Side-chain changes in a minibinder against Vibrio TusB

The target is TusB, a subunit of a sulfurtransferase complex from Vibrio. Its site is a largely helical surface with an aromatic centre, bordered by acidic side chains and the C-terminal strand. All structures are predicted, and every gain or loss in binding is a computational model's judgement of them, not a measurement.

Target sequence: MLHIVKSQTAINEAMQYAASQDIILLVEDAVYAANTHHHAFEYLSNGKLAIYVLMPDVDARGLRSCIDDNVVKADFNDWVTLTEAHETTLTWE

Starting binder, 64 residues: RILYEFKKGNPVEFIIRALENLFGEEGRKLAKNFKEILKKKSEKEQKKLAKQMLEIVLYMYSLQ

Folding the sequences together gives this model.
């Protein structure tokens, strides 16, 4: 399952709901949590899920240099690919 | 309005047309990749994927 997470406050719930094979894609303000110094980063680092971050949103916020090395950088084409690879997509706001 | 036009027409054709016409070269590249993905899919799977693509298209449009 693909989880699109749009806010920092939705991250914990999405991480708790997701199964071990699910993928997390951080978009909008949720991309702040991909920074290792952000308080929500611990929810991401404690899980064993693959975490993606949408780079257009990262670059718009000036966060490129702050993204944790374990977070996968994604463009819109990667978002399309992730959507195709998974039967179901859930959006968390 | 845009959601109404999507639901009323062919969702696959709508997504392809939106990507080709609304977002410049990035959109044309995405449309090419989407078309390649569709070649591997049944008609039912194509329509399902097109409906999921609508969120991406609407998000790209909001960034304009």

The binder presents its third and fourth helices. Its L30, M53, I56, Y59, M60 and L63 cover the hydrophobic patch formed by target F76, W79 and V80, while polar side chains meet the rim. Each round modifies the working design, meaning the best so far, and is compared with it.

1. E55L, in binder helix 4, scores below the starting design. The glutamate forms a salt bridge with target K6, hydrogen-bonds to T91 and rests against W79. Leucine cannot supply the polar links, which may be the cost in this setting, and the variant has no reliably predicted position on the target.

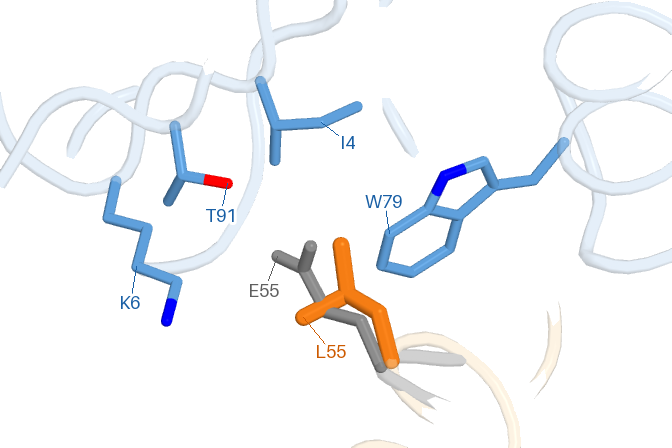
Binder change E55L, with the old side chain in gray, the new one in orange, and target I4, K6, W79 and T91 in blue. Only one of the repeated predictions is pictured each time, with dashes for its possible hydrogen bonds; the text follows the consensus of the predictions, so the two can differ.

2. I37Q, in helix 3, scores far below the working design. Isoleucine lies against target E84, presumably along the nonpolar stem of that side chain. A flexible amide may cover it less well, though the modelled complex is too uncertain to show this.

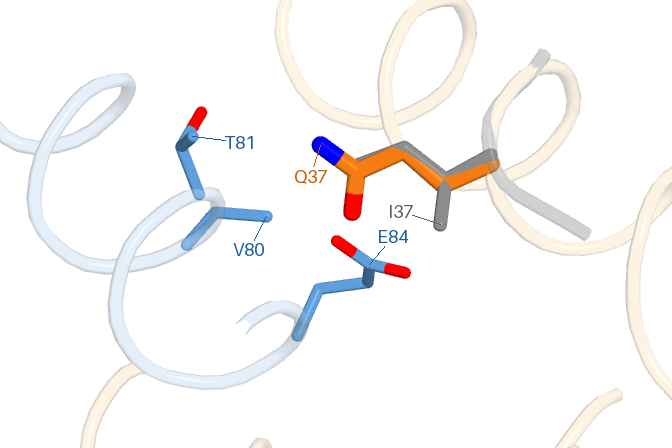
I37Q beside target V80, T81 and E84.

3. Together, N33Y and I56Y score far below the working design. Binder N33, in helix 3, hydrogen-bonds to target N77, and binder I56, in helix 4, sits on W79 and V80. The bulky rings may crowd the interface, but no dependable arrangement emerges and neither change can be blamed alone.

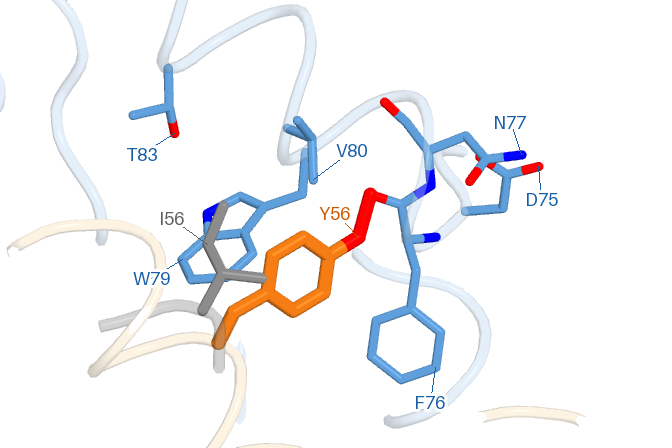
I56Y among target F76, N77, W79, V80 and T83.

4. With E26I in helix 3, the binder scores far below the working design. E26 only grazes target F76, yet the variant cannot be placed with confidence. The contacts do not explain so large a drop.

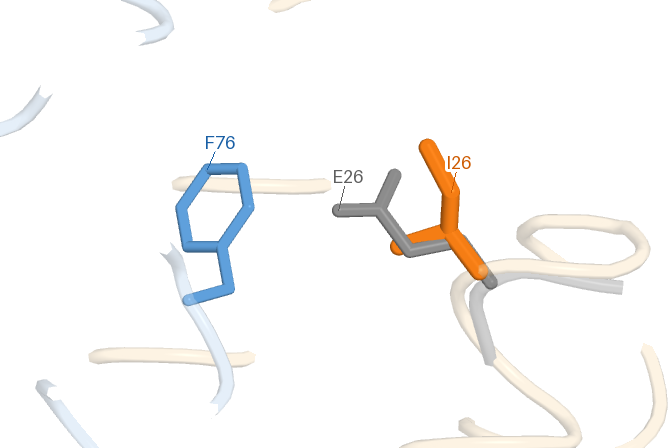
E26I near target F76.

5. Q52E, in helix 4, scores below the working design. Glutamine leans on target T83, while the glutamate variant's placement is uncertain. The shape hardly changes, so a plausible cause is the new negative charge near target E84 and E87.

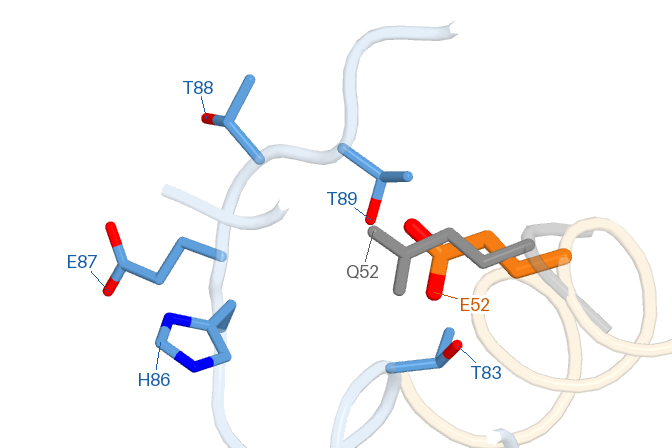
Q52E with target T83 and H86 through T89.

6. The pair L30W and Q52D scores far below the working design. Binder L30 reaches from helix 3 to target F76 and N77, and binder Q52 touches T83. Tryptophan may be too large, and aspartate again puts an acid by an acidic rim. Both ideas are inferences, since the changes come together and yield no trustworthy complex.

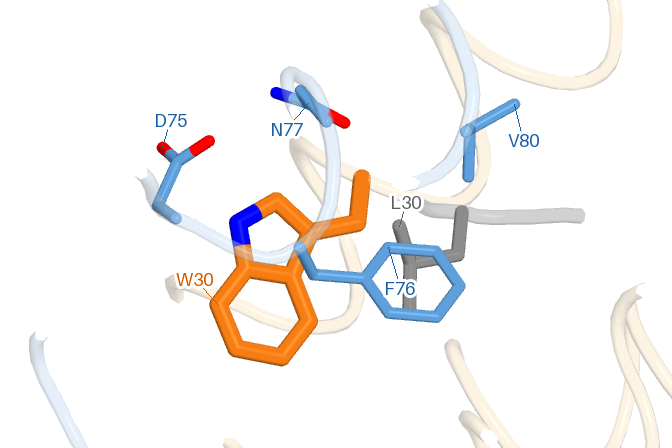
L30W beside target D75, F76, N77 and V80.

7. Q52R scores far above the working design and replaces it. Where glutamine simply rests on target T83, arginine hydrogen-bonds to the backbone of T83, H86 and E87, bonds to T89, and lies along T83, E87 and T88. Its long reach and guanidinium donors probably suit the backbone carbonyls where the target helix turns into a loop. The gain comes even though binder K48 loses its bond to the E87 backbone and binder E55 loses its salt bridge with K6.

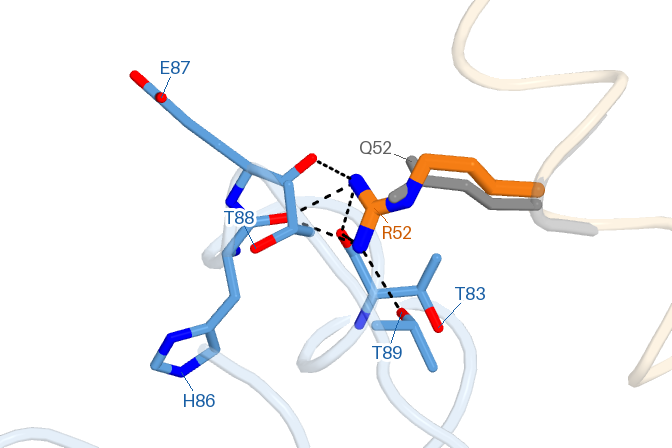
Q52R with target T83, H86, E87, T88 and T89.

8. N33K scores above the working design and is carried forward with R52. Asparagine contacts only target N77. Lysine keeps that hydrogen bond and packing, adds a bond to T81, and lies against V80 and T81. Its length seems to let the carbon chain cover more of the target helix while the amine finds polar partners.

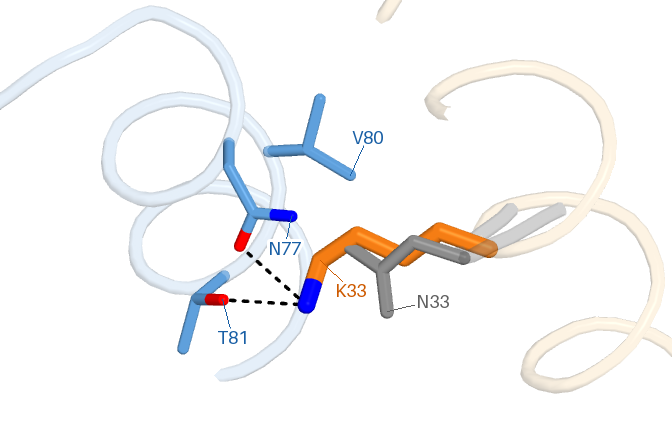
N33K alongside target N77, V80 and T81.

9. M53G, in helix 4, scores far below the working design. Methionine covers target V80, and without it the binder has no well-defined placement. Glycine removes the side chain and favors helices poorly, so a gap at the interface and a looser helix are both plausible.

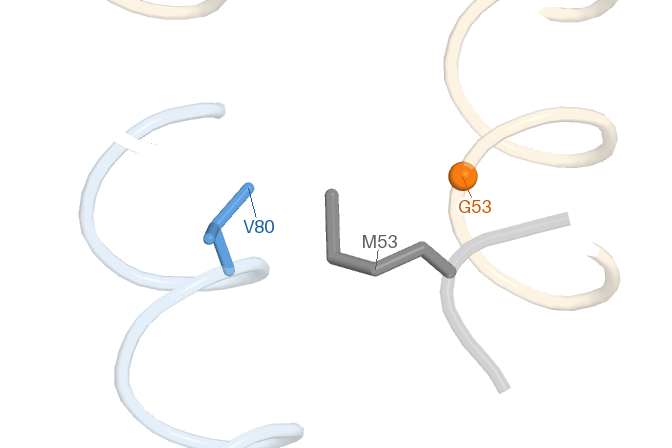
M53G opposite target V80.

10. The K33I variant scores below the working design. Isoleucine still touches target N77 but gives up lysine's hydrogen bonds to N77 and T81, along with its packing against V80 and T81. This fits round 8, as reach and a polar tip appear to matter more here than hydrophobicity alone.

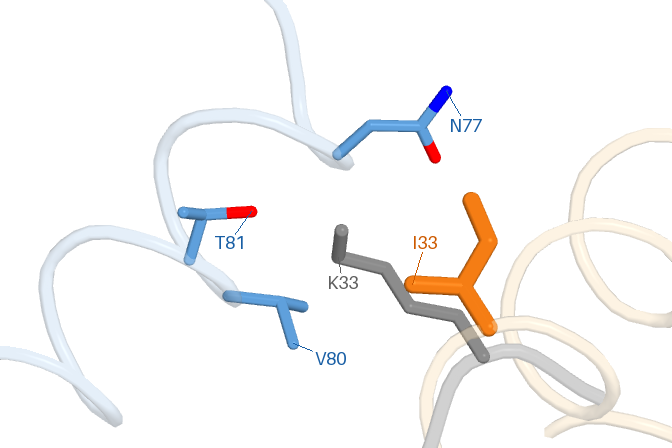
K33I with target N77, V80 and T81.

11. R52N scores below the working design. Of arginine's network, which in the working design also includes the backbone of target T88, the short amide retains only a hydrogen bond to the E87 backbone. Binder E55 also loses its bond to T91. New packing of binder E26 on F76 and binder K48 on E87 apparently does not compensate.

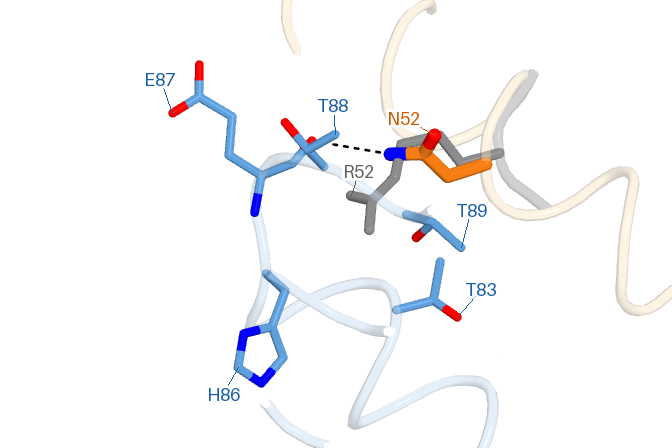
R52N beside target T83 and H86 through T89.

12. At the same position, R52L scores far below the working design. A leucine side chain can make none of arginine's hydrogen bonds to the target loop or T89, and no credible complex is predicted. It probably leaves backbone polar groups without a partner.

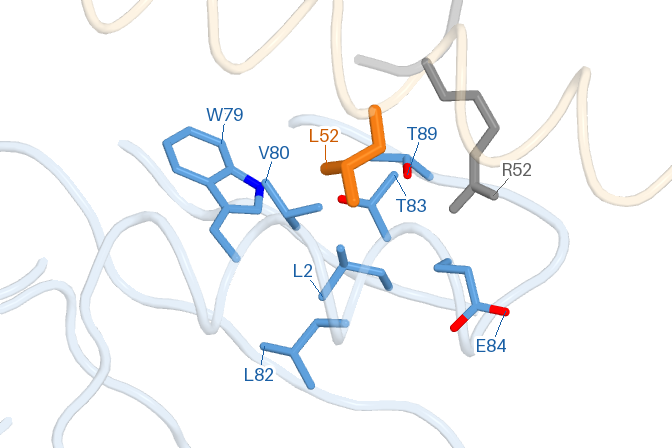
R52L laid onto the earlier design's pose, near target W79, V80, T83, E84 and T89.

13. K48R, in helix 4, scores about level with the working design, which keeps K48. Lysine's salt bridge with target E87 gives way to a hydrogen bond from arginine to the backbone of that residue. This looks like an even trade at the edge of the site.

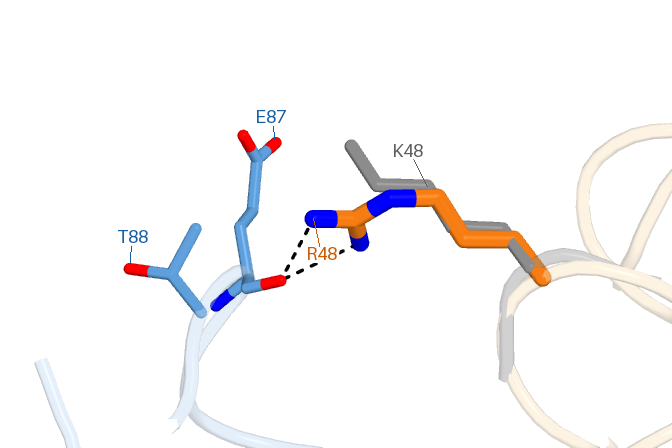
K48R next to target E87 and T88.

14. The reversion R52Q scores below the working design. Glutamine again only rests on target T83, and binder K48 regains its bond to the E87 backbone. This mirrors round 7 and supports arginine's hydrogen bonds as the source of its advantage, now with K33 present.

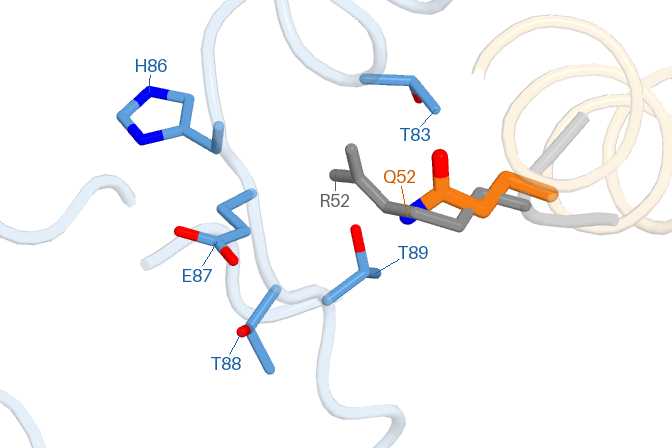
R52Q with target T83, H86, E87, T88 and T89.

15. Combining L30V with Y59N gives a binder that scores far below the working design. Binder L30 contacts target F76 and N77. Binder Y59, in helix 4, spreads across E28, L54, D57, F76 and W79 and hydrogen-bonds to D57. Shrinking both may remove too much cover around F76, but the predicted arrangement is unreliable and the effects are not separated.

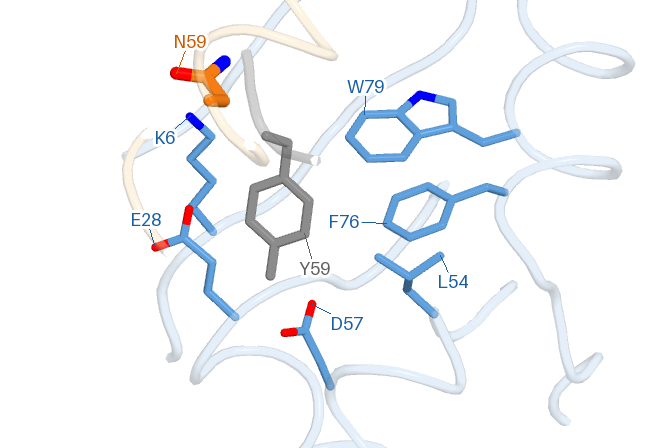
Y59N laid onto the earlier design's pose, among target K6, E28, L54, D57, F76 and W79.

16. E55L with Y59N scores above the working design, and both changes are carried forward. Binder E55, which by now bridges to target K6 again, bonds to T91 and lies against W79 and T91. Leucine only brushes I4, K6, W79, T89 and T91. Binder N59 keeps tyrosine's bond to D57 and its contact with F76 and W79, but leaves E28 and L54. Elsewhere, binder K40 gains a salt bridge with E84 and binder L63 reaches P56, suggesting a small shift in seating. Each change has appeared in a lower-scoring variant (rounds 1 and 15), so their value seems to depend on the surrounding residues, and neither earns the credit alone.

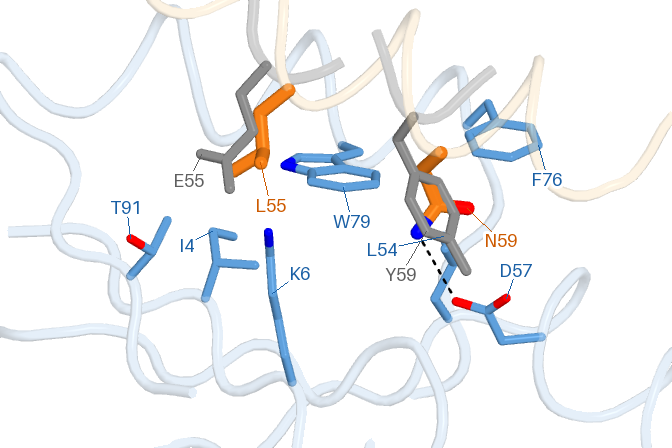
Y59N and E55L with target I4, K6, L54, D57, F76, W79 and T91.

17. K44E plus L55E scores far below the working design. Binder K44, in helix 4, has no persistent target contact, and binder L55 touches only lightly, so lost contacts explain little. The variant's placement is uncertain. Glutamate at 55 may suit N59 less well than Y59, or the charge reversal at 44 may disturb the binder or repel the acidic rim.

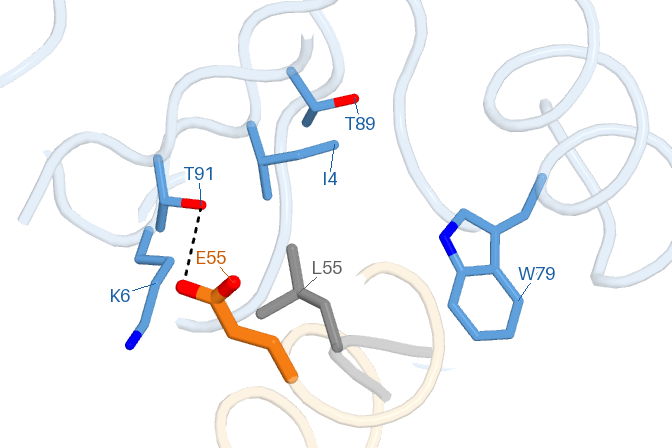
L55E near target I4, K6, W79, T89 and T91.

18. R52Y and N59G together score far below the working design. They remove the arginine that bonds to the target loop and the asparagine that bonds to D57 and touches F76 and W79. No convincing complex results. Tyrosine is unlikely to reproduce arginine's network and glycine may loosen the helix, but their shares are unknown.

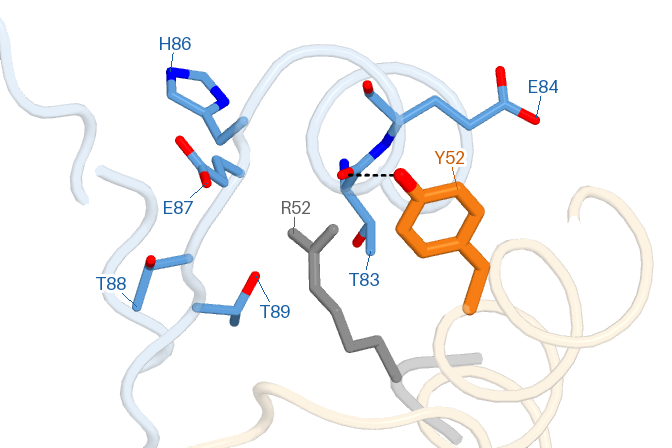
R52Y beside target T83, E84 and H86 through T89.

19. L55N scores far below the working design. Leucine's contacts around target I4 and W79 are faint, yet the asparagine variant cannot be reliably positioned. Those contacts hardly account for the size of the loss. Leucine may provide loose nonpolar cover, or support helix 4 better than asparagine does.

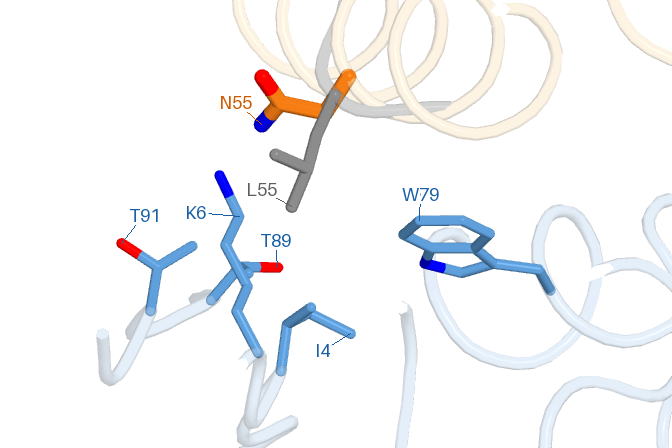
L55N laid onto the earlier design's pose, with target I4, K6, W79, T89 and T91.

The best design overall is that of round 16, carrying N33K, Q52R, E55L and Y59N. It scores far above the start, and its interface is predicted with confidence.

Final binder: RILYEFKKGNPVEFIIRALENLFGEEGRKLAKKFKEILKKKSEKEQKKLAKRMLLIVLNMYSLQ

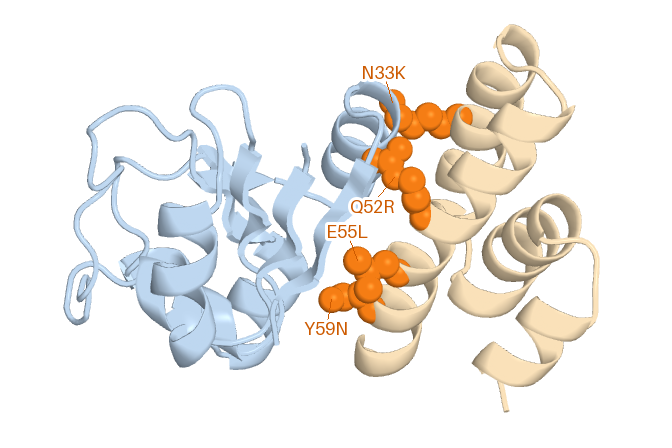
The final complex, with the target in pale blue, the binder in pale orange, and the side chains that differ from the start as orange spheres.

Against TusB, the predictions favor a hydrophobic centre with long, positive hydrogen-bond donors at its rim. Binder L30, M53, I56, M60 and L63 cover target F76, W79 and V80, while binder I37 and L49 extend the packing to E84 and T83. The clearest preference is for arginine at binder position 52, reaching the backbone of target T83, H86 and E87. Lysine at 33 spans target N77 and T81, and binder K40 pairs with E84. At binder position 48, lysine and arginine fare alike.

Binder positions 55 and 59 are best judged together. The favored pairing is leucine with asparagine, which preserves the hydrogen bond to target D57. The predictions disfavor acidic, shorter or nonpolar replacements for binder R52, isoleucine at 33, glutamine at 37, glycine at 53 and asparagine at 55. Large aromatics at 30 and 56 are suspect, though tested only alongside other changes. Even positions with little target contact, such as binder 26 and 55, can matter greatly to predicted binding.